User: The target is a coiled coil domain-containing protein from Planctomycetales: MSDSNQPEQKKDMLAQLISSLKQERDEIALKIHLGKEDLKDEWEKLEARWNQLNDDYEPAKKAAAETADDVWQALKLVGDELKSGFQKIRKSL

The starting nanobody, numbered sequentially along its chain, is: QVQLVESGGGLVQAGGSLRLSCAASGFTYDPYFMAWYRQAPGKEREWVAAITMSSGYTKYADSVKGRFTISRDNAKNTVYLQMNSLKPEDTAVYYCYVNSSGSYWGQGTQVTVSA

The two are predicted to dock like this:
Amino acid sequence: MSDSNQPEQKKDMLAQLISSLKQERDEIALKIHLGKEDLKDEWEKLEARWNQLNDDYEPAKKAAAETADDVWQALKLVGDELKSGFQKIRKSL
Amino acid sequence: QVQLVESGGGLVQAGGSLRLSCAASGFTYDPYFMAWYRQAPGKEREWVAAITMSSGYTKYADSVKGRFTISRDNAKNTVYLQMNSLKPEDTAVYYCYVNSSGSYWGQGTQVTVSA
């Protein structure tokens, strides 16, 4: 059992969430492109928030040993909000 | 900077097969999905098939379902369109399309299906 197991577990959960959101982003983008242009404005807002999450996540991942636990929790919260937003827009597809 | 290179077009008899390839390079950001479109003379460009890059989810236009298969090789950033049971109405210029927060188009490859 490693001394950093709980921070590692939080990082693993966030990485899985990021991967899942990326897959969902791709599928939503395709569906909007093929026929749901009236959802394009709402999608662009979610896409911009995804880009901000990814822009914040990559430096934290690179400097993981120096990144405070609060930062990982904040990133996870944004990821969870995006998951909810993606689910909502998917229901309208 | 993004480059899309299509290949595999040509002349084929009705009932025949062709395999198109599209190699993509120069991305700053991972693509969301890749697709094939086609345009016959005097007609609007129409979507044919698409595949998402992260999950491999595929979708097809009704006119090609059961005859065309899209696939991908992530290591090469390449997509393929296997076209079987070709019909004269499949004659068109086929364009590769990439979505990566912007739209990118290839120059096209001609497919001609003779009766």
């Amino acid at each position: 059992m490693s001394d950093s197991n709980q921070p590692e577990q939080k990082k693993d959960m966030l990485a899985q969430l990021i991967s899942s959101l990326k897959q969902e982003r791709d599928e939503i983008a395709l569906k909007i492109h093929l026929g749901k242009e009236d959802l394009k404005d709402e999608w662009e807002k979610l896409e911009a928030r995804w880009n901000q999450l990814n822009d914040d996540y990559e430096p934290a991942k690179k400097a993981a040993a120096e990144t405070a636990d609060d930062v990982w929790q904040a990133l996870k919260l944004v990821g969870d909000e995006l998951k909810s937003g993606f689910q909502k827009i998917r229901k309208s597809l | 900077q993004v480059q899309l290179v299509e290949s595999g077009g040509g002349l084929v008899q009705a009932g025949g097969s062709l395999r198109l390839s599209c190699a993509a390079s120069g991305f700053t950001y991972d693509p969301y999905f890749m697709a094939w479109y086609r345009q016959a003379p005097g007609k609007e460009r129409e979507w044919v098939a698409a595949i998402t890059m992260s999950s491999g989810y595929t979708k097809y236009a009704d006119s090609v379902k059961g005859r065309f298969t899209i696939s991908r090789d992530n290591a090469k950033n390449t997509v393929y369109l296997q076209m079987n049971s070709l019909k004269p109405e499949d004659t068109a210029v086929y364009y590769c399309y990439v979505n990566s927060s912007g739209s990118y188009w290839g120059q096209g490859t001609q497919v001609t299906v003779s009766a």

Expert: Every structure and every effect on binding discussed here comes from computation, not experiment.

User: The first trial is Asp30Lys/Ser54Pro/Tyr97Ser. Asp30 in CDR1 forms a salt bridge with the target's Lys22, Ser54 in CDR2 touches its Gln23 and hydrogen-bonds to its Asp26, and Tyr97 in CDR3 rests on its His33. True or false: this boosts predicted affinity.

Expert: False; predicted affinity drops sharply, and the starting design stays. The variant has no reliable pose, so reasons are inferences. Lysine could repel the target's Lys22, while proline lacks both serine's hydroxyl and a backbone NH to offer Asp26.

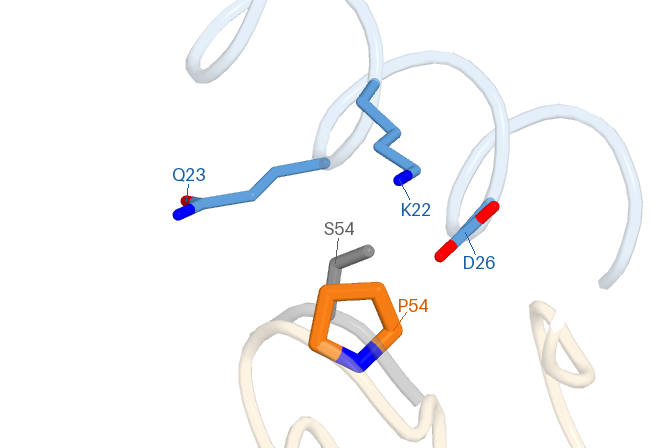
Ser54Pro, overlaid on the earlier pose near the target's Lys22, Gln23 and Asp26, with the old side chain gray, the new one orange and target residues blue. These views use one predicted model apiece and draw its polar contacts as dashes; the text follows the consensus of the predictions, so the two can differ.

User: Phe33 in CDR1 lies against the target's Ala29, Leu30 and His33, and Lys59 in CDR2 against its Leu34. Is Phe33Trp/Lys59Arg expected to bind worse?

Expert: Yes, much worse, so it is dropped. No convincing complex emerges. Tryptophan may be too large for the spot phenylalanine fills, though arginine could also contribute.

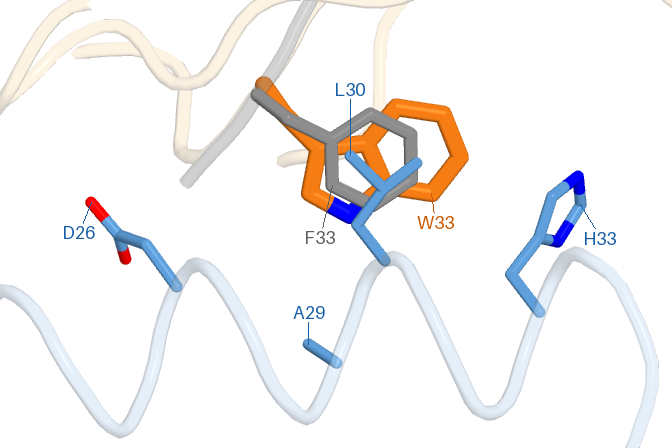
Phe33Trp with the target's Asp26, Ala29, Leu30 and His33.

User: Pro31 grazes the target's Asp26, while Ser55 touches its Gln23 and hydrogen-bonds to its Glu27. Up, down or flat: predicted binding after Pro31Ile/Ser55Asn?

Expert: Up, making this the best design so far. Both new residues keep their predecessors' contacts. The gains appear nearby: Asp30 packs and forms a salt bridge with the target's Arg25, and Ser54 hydrogen-bonds to the backbone of its Lys22. The loops may settle more snugly, but neither substitution can be credited alone.

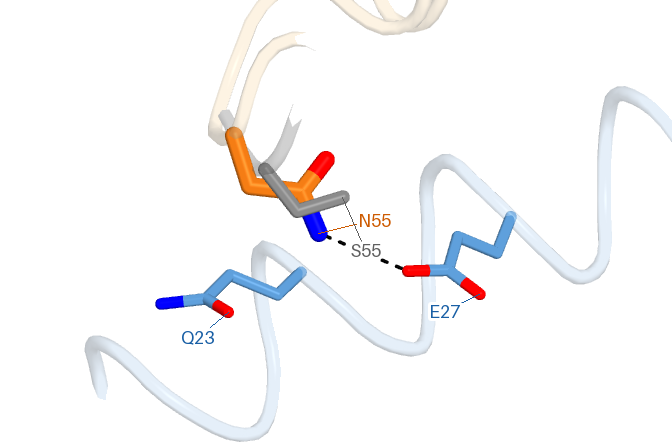
Ser55Asn with the target's Gln23 and Glu27.

User: Ser54 now bonds to the target's Lys22 and Asp26, Asn55 bonds to its Glu27, and Tyr57 covers its Glu27 and Leu30. Estimate whether Ser54Asp/Asn55Tyr/Tyr57Ile improves, impairs or maintains binding.

Expert: It is predicted to impair binding severely and is set aside. Its placement is uncertain, but aspartate would bring negative charge toward the target's acidic Asp26 and Glu27, and tyrosine may crowd position 55.

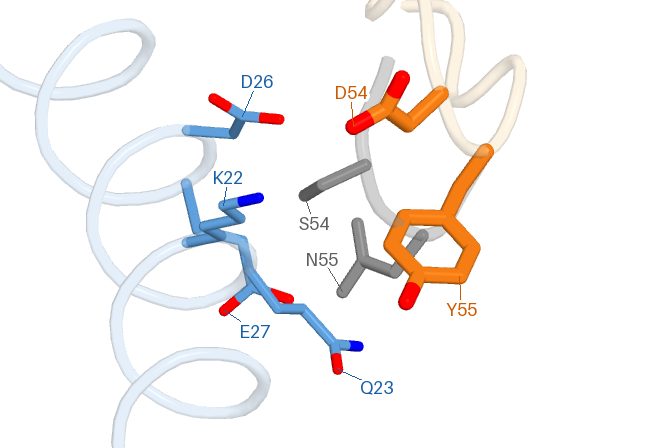
Ser54Asp/Asn55Tyr with the target's Lys22, Gln23, Asp26 and Glu27.

User: Tyr32 lies across the target's Arg25, Asp26 and Ala29 and hydrogen-bonds to its Glu47. Phe33 and Tyr97 both touch its His33, Tyr97 now with a hydrogen bond. Going by the predictions, would I regret ordering Tyr32Phe/Phe33Val/Tyr97Ser?

Expert: Probably; predicted binding is far weaker, with no trustworthy pose, so it is not kept. Removing a hydroxyl and two aromatic rings together plausibly costs both hydrogen bonding and packing.

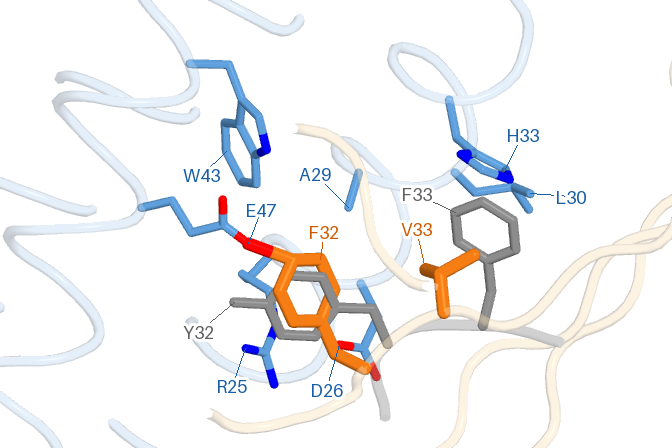
Tyr32Phe/Phe33Val with the target's Arg25, Asp26, Ala29, Leu30, His33, Trp43 and Glu47.

User: Ile31 only brushes the target's Asp26, and Ala50 in CDR2 sits against its Leu30. True or false: Ile31Glu/Ala50Glu raises modelled affinity.

Expert: False; modelled affinity falls steeply, and the pair is discarded. The binding geometry is unresolved. One glutamate could repel the target's Asp26, and the other would press a charge against hydrophobic Leu30.

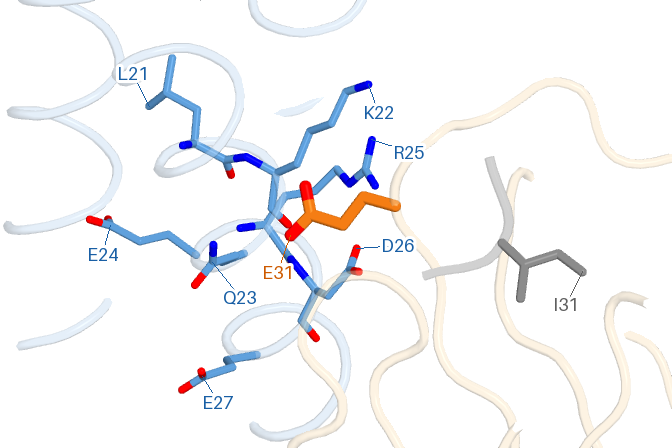
Ile31Glu, overlaid on the earlier pose, with the target's Leu21 through Glu27.

User: Asp30 pairs with the target's Arg25, Thr52 in CDR2 nestles among its Asp26, Glu27 and Leu30, and Lys59 touches its Leu34. Is Asp30Glu/Thr52Trp/Lys59Ile predicted to bind worse?

Expert: Yes, far worse, leaving the best design so far unchanged. No dependable pose is found. Tryptophan overfilling threonine's space against the helix is a plausible cause, but it is not tested separately.

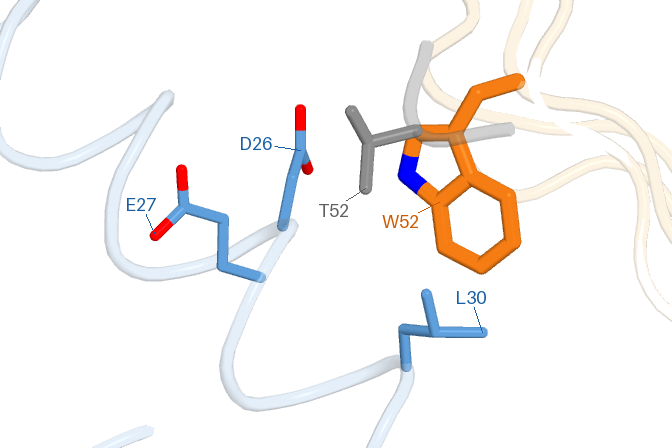
Thr52Trp with the target's Asp26, Glu27 and Leu30.

User: Ile31 has its light contact with the target's Asp26, and Ser101 in CDR3 hydrogen-bonds to its Glu47. Up, down or flat: computed binding after Ile31Pro/Ser101Val?

Expert: About flat, so Ile31 and Ser101 stay. Proline skims the target's Arg25 and Asp26, valine skims its Glu47 and Asn51 without the hydrogen bond, and Asp30 loses its hold on Arg25. Those interactions seem dispensable here; the contacts don't show what offsets their loss.

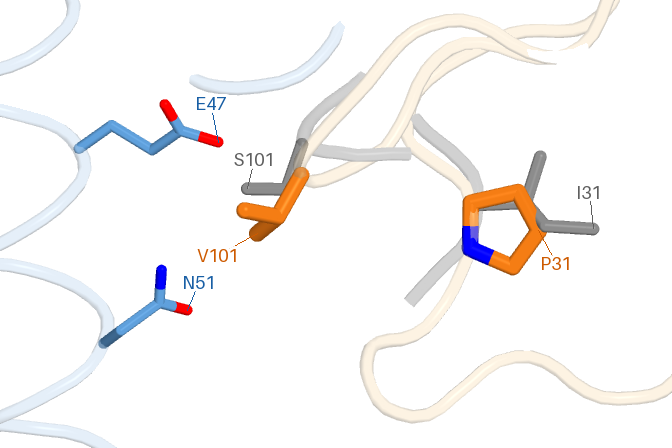
Ile31Pro/Ser101Val with the target's Glu47 and Asn51.

User: Asp30 has that salt bridge to the target's Arg25, and Asn55 its hydrogen bond to Glu27. Do you estimate that Asp30Thr/Asn55Met improves, impairs or maintains binding?

Expert: It likely impairs binding greatly and is not carried forward. The model cannot place it with confidence. Threonine removes a charge facing basic target residues, and methionine cannot replace the hydrogen bond that both serine and asparagine make.

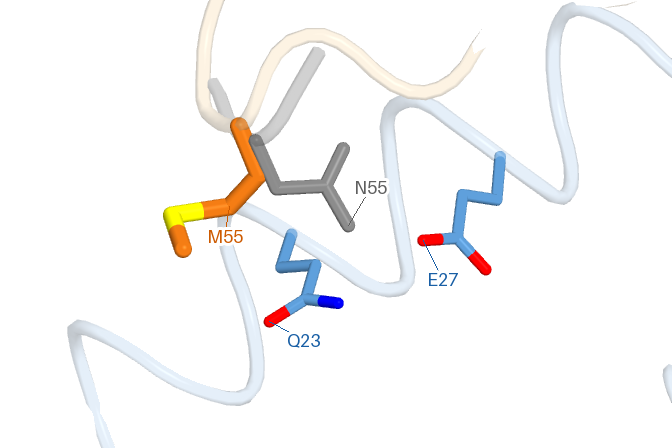
Asn55Met with the target's Gln23 and Glu27.

User: Tyr32 bonds to the target's Glu47, and Ala50 meets its Leu30. Is Tyr32Phe/Ala50Thr an order I'd regret, on predicted binding?

Expert: Probably; predicted binding is much poorer, and the variant is rejected. These modest changes leave no well-defined complex. Phenylalanine lacks the hydroxyl to bond with the target's Glu47, and branched threonine may not fit where alanine does; either could be responsible.

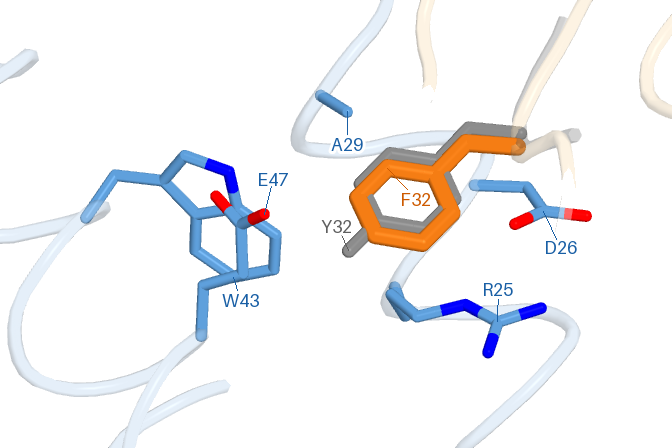
Tyr32Phe with the target's Arg25, Asp26, Ala29, Trp43 and Glu47.

User: Tyr32 spans the target's Arg25, Asp26, Ala29 and Glu47, while Tyr57 covers its Glu27 and Leu30. True or false: Tyr32Arg/Tyr57Thr boosts predicted affinity.

Expert: False; predicted affinity goes down, so both tyrosines stay. Arg32 keeps the packing and forms a salt bridge with the target's Glu47, but lies near its positive Arg25. Thr57 hydrogen-bonds to Glu27 and leaves Leu30 to the binder's Lys59. Asp30's packing on Arg25 and Ser54's bond to Lys22 also disappear. With opposite target charges on either side, position 32 may suit a neutral residue best.

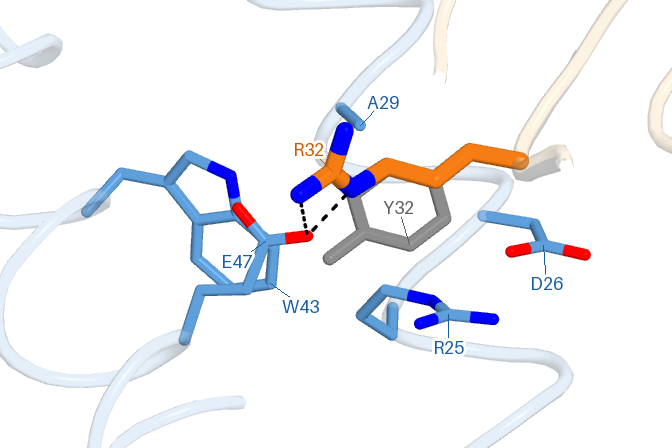
Tyr32Arg with the target's Arg25, Asp26, Ala29, Trp43 and Glu47.

User: Tyr29 in CDR1 hardly reaches the target's Asn51, and Met53 in CDR2 hardly reaches its Asp26. Is Tyr29Arg/Met53Ala expected to bind worse?

Expert: No, it is predicted to bind better and becomes the best design so far. Arg29 packs against the target's Asn51 and forms a salt bridge with its Asp55, while Ala53 remains marginal. The new charge pair is the likelier explanation, although the substitutions are not separated.

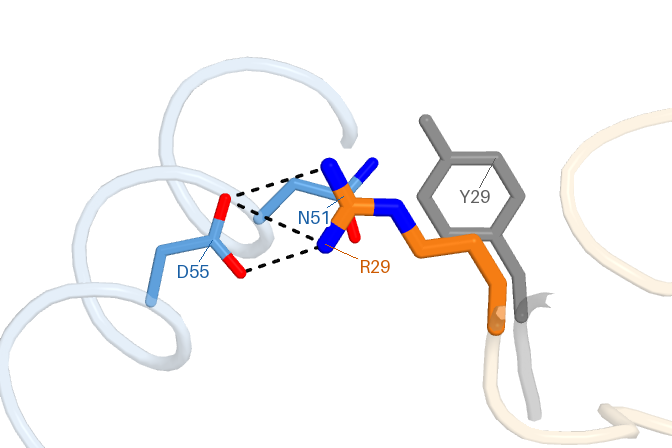
Tyr29Arg with the target's Asn51 and Asp55.

User: Thr28 in CDR1 has no steady target contact, Tyr57 lies on the target's Glu27 and Leu30, and Tyr97 bonds to its His33. Up, down or flat: predicted binding after Thr28Lys/Tyr57Ile/Tyr97Val?

Expert: Up, and all three are carried forward. Lys28 makes no lasting contact either, Ile57 packs only on the target's Glu27, Val97 just grazes its His33, and Lys59 leaves its Leu34. The contacts don't explain the gain, but neither tyrosine appears essential.

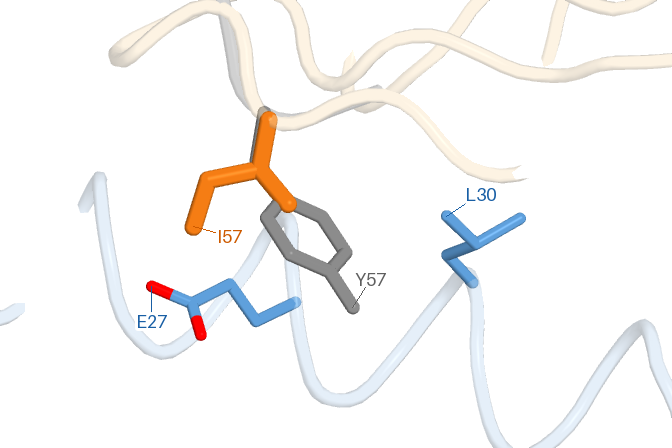
Tyr57Ile with the target's Glu27 and Leu30.

User: Ile31 brushes the target's Arg25 and Asp26, and Tyr32 still packs there and bonds to its Glu47. Estimate whether Ile31Asn/Tyr32Asp improves, impairs or maintains binding.

Expert: It is predicted to impair binding heavily and is dropped. Asn31 stays peripheral. Asp32 keeps some packing but sits near the target's Glu47, probably turning a hydrogen bond into repulsion. Although Asp30 gains packing on the target's Lys22, it loses packing on Arg25, and the bonds from Ser54 to Lys22 and Ser101 to Glu47 vanish.

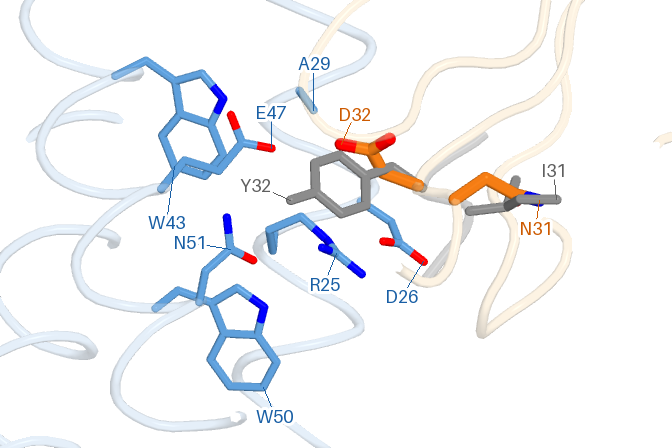
Ile31Asn/Tyr32Asp with the target's Arg25, Asp26, Ala29, Trp43, Glu47, Trp50 and Asn51.

User: Asp30 now forms salt bridges with the target's Lys22 and Arg25, and Tyr32 holds its Glu47. Would the predictions make me regret ordering Asp30Trp/Tyr32Asp?

Expert: Probably; predicted binding gets worse, so it is not kept. Trp30 spreads over the target's Ile18, Lys22, Trp50 and Tyr57, and hydrogen-bonds to its Asn54 and Glu58. Asp32 pairs with the target's Arg25 but lies near its Asp26 and Glu47, and Ser101 switches from Glu47 to Asn51. The broad new contact apparently cannot repay the repulsion and Asp30's lost salt bridges.

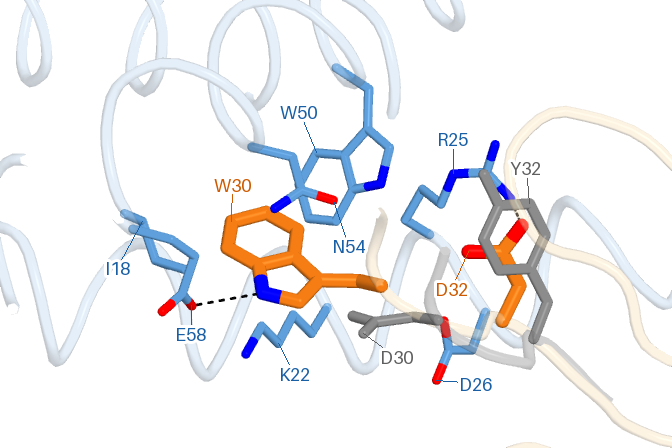
Asp30Trp/Tyr32Asp with the target's Ile18, Lys22, Arg25, Asp26, Trp50, Asn54 and Glu58.

User: Thr52 packs on the target's Asp26 and Glu27, Ser54 bonds to its Lys22 and Asp26, and Ser101 to its Glu47. True or false: Thr52Pro/Ser54Ala/Ser101Ala raises computed affinity.

Expert: False; computed affinity falls a long way, and the variant is discarded. Pro52 touches the target's Leu30 instead, and Ile57 loses Glu27. Ala54 keeps only its backbone bond to Asp26 and its packing on Gln23, while Ala101 bonds to Glu47 through its backbone. Since valine was tolerated at 101, the CDR2 changes are the likelier cause.

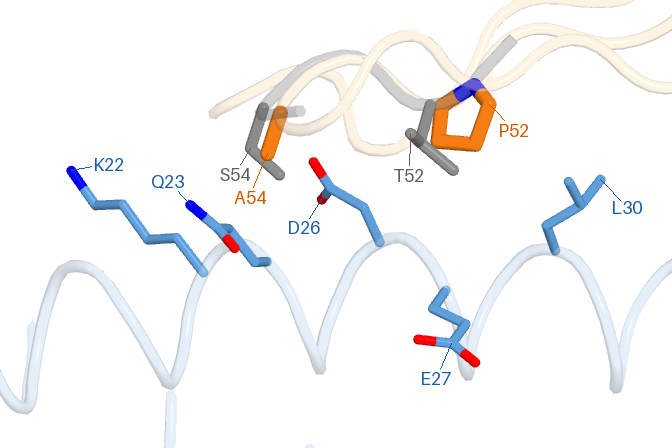
Thr52Pro/Ser54Ala with the target's Lys22, Gln23, Asp26, Glu27 and Leu30.

User: Ala50 sits on the target's Leu30, and Ser54 bonds to its Lys22 and Asp26. Is Ala50Leu/Ser54Ile predicted to bind worse?

Expert: Yes, far worse, with no credible pose, so it is set aside. Both substitutions add bulk where space is probably tight, and isoleucine cannot supply serine's side-chain hydrogen bonds.

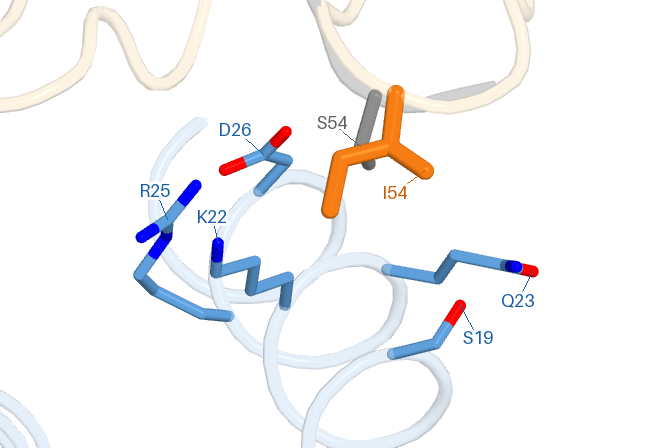
Ser54Ile, overlaid on the earlier pose, with the target's Ser19, Lys22, Gln23, Arg25 and Asp26.

User: Which design comes out best overall?

Expert: The one combining Pro31Ile/Ser55Asn, Tyr29Arg/Met53Ala and Thr28Lys/Tyr57Ile/Tyr97Val. It is predicted to bind far better than the start, with a confidently modelled interface.

Its sequence is: QVQLVESGGGLVQAGGSLRLSCAASGFKRDIYFMAWYRQAPGKEREWVAAITASNGITKYADSVKGRFTISRDNAKNTVYLQMNSLKPEDTAVYYCVVNSSGSYWGQGTQVTVSA

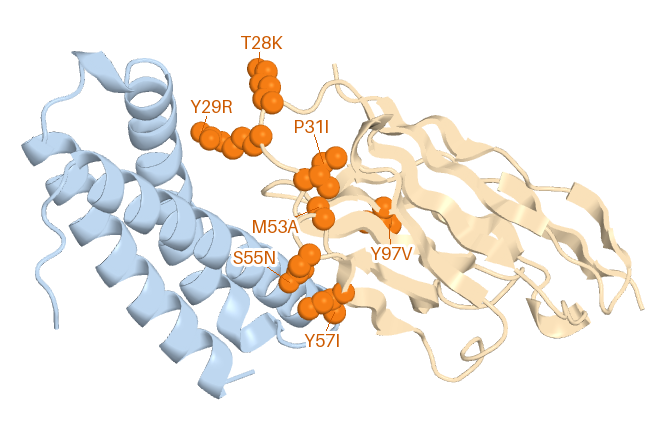
The final complex, with the target pale blue, the binder pale orange and side chains that differ from the start as orange spheres.

User: What does this target want from a binder?

Expert: The predictions favor matching the charges along its helices, though substitutions came in groups, so individual roles are inferred. In CDR1, that means Arg29 toward the target's Asp55, Asp30 toward its Lys22 and Arg25, and a neutral, hydrogen-bonding Tyr32 between its Arg25 and Glu47.

The target's Ala29, Leu30, His33 and Leu34 take close packing from the binder's Phe33, small Ala50, and framework Tyr37 and Trp47. Its acidic Asp26 and Glu27 favor compact, neutral polar partners in CDR2: Thr52, Ser54 and Asn55. Binder positions 31, 53, 57, 97 and 101 look more forgiving.

The predictions argue against added bulk at binder positions 50, 52 and 54, charge at 32, acidic side chains facing the target's Asp26, and removing the hydroxyl of Tyr32 or Ser54.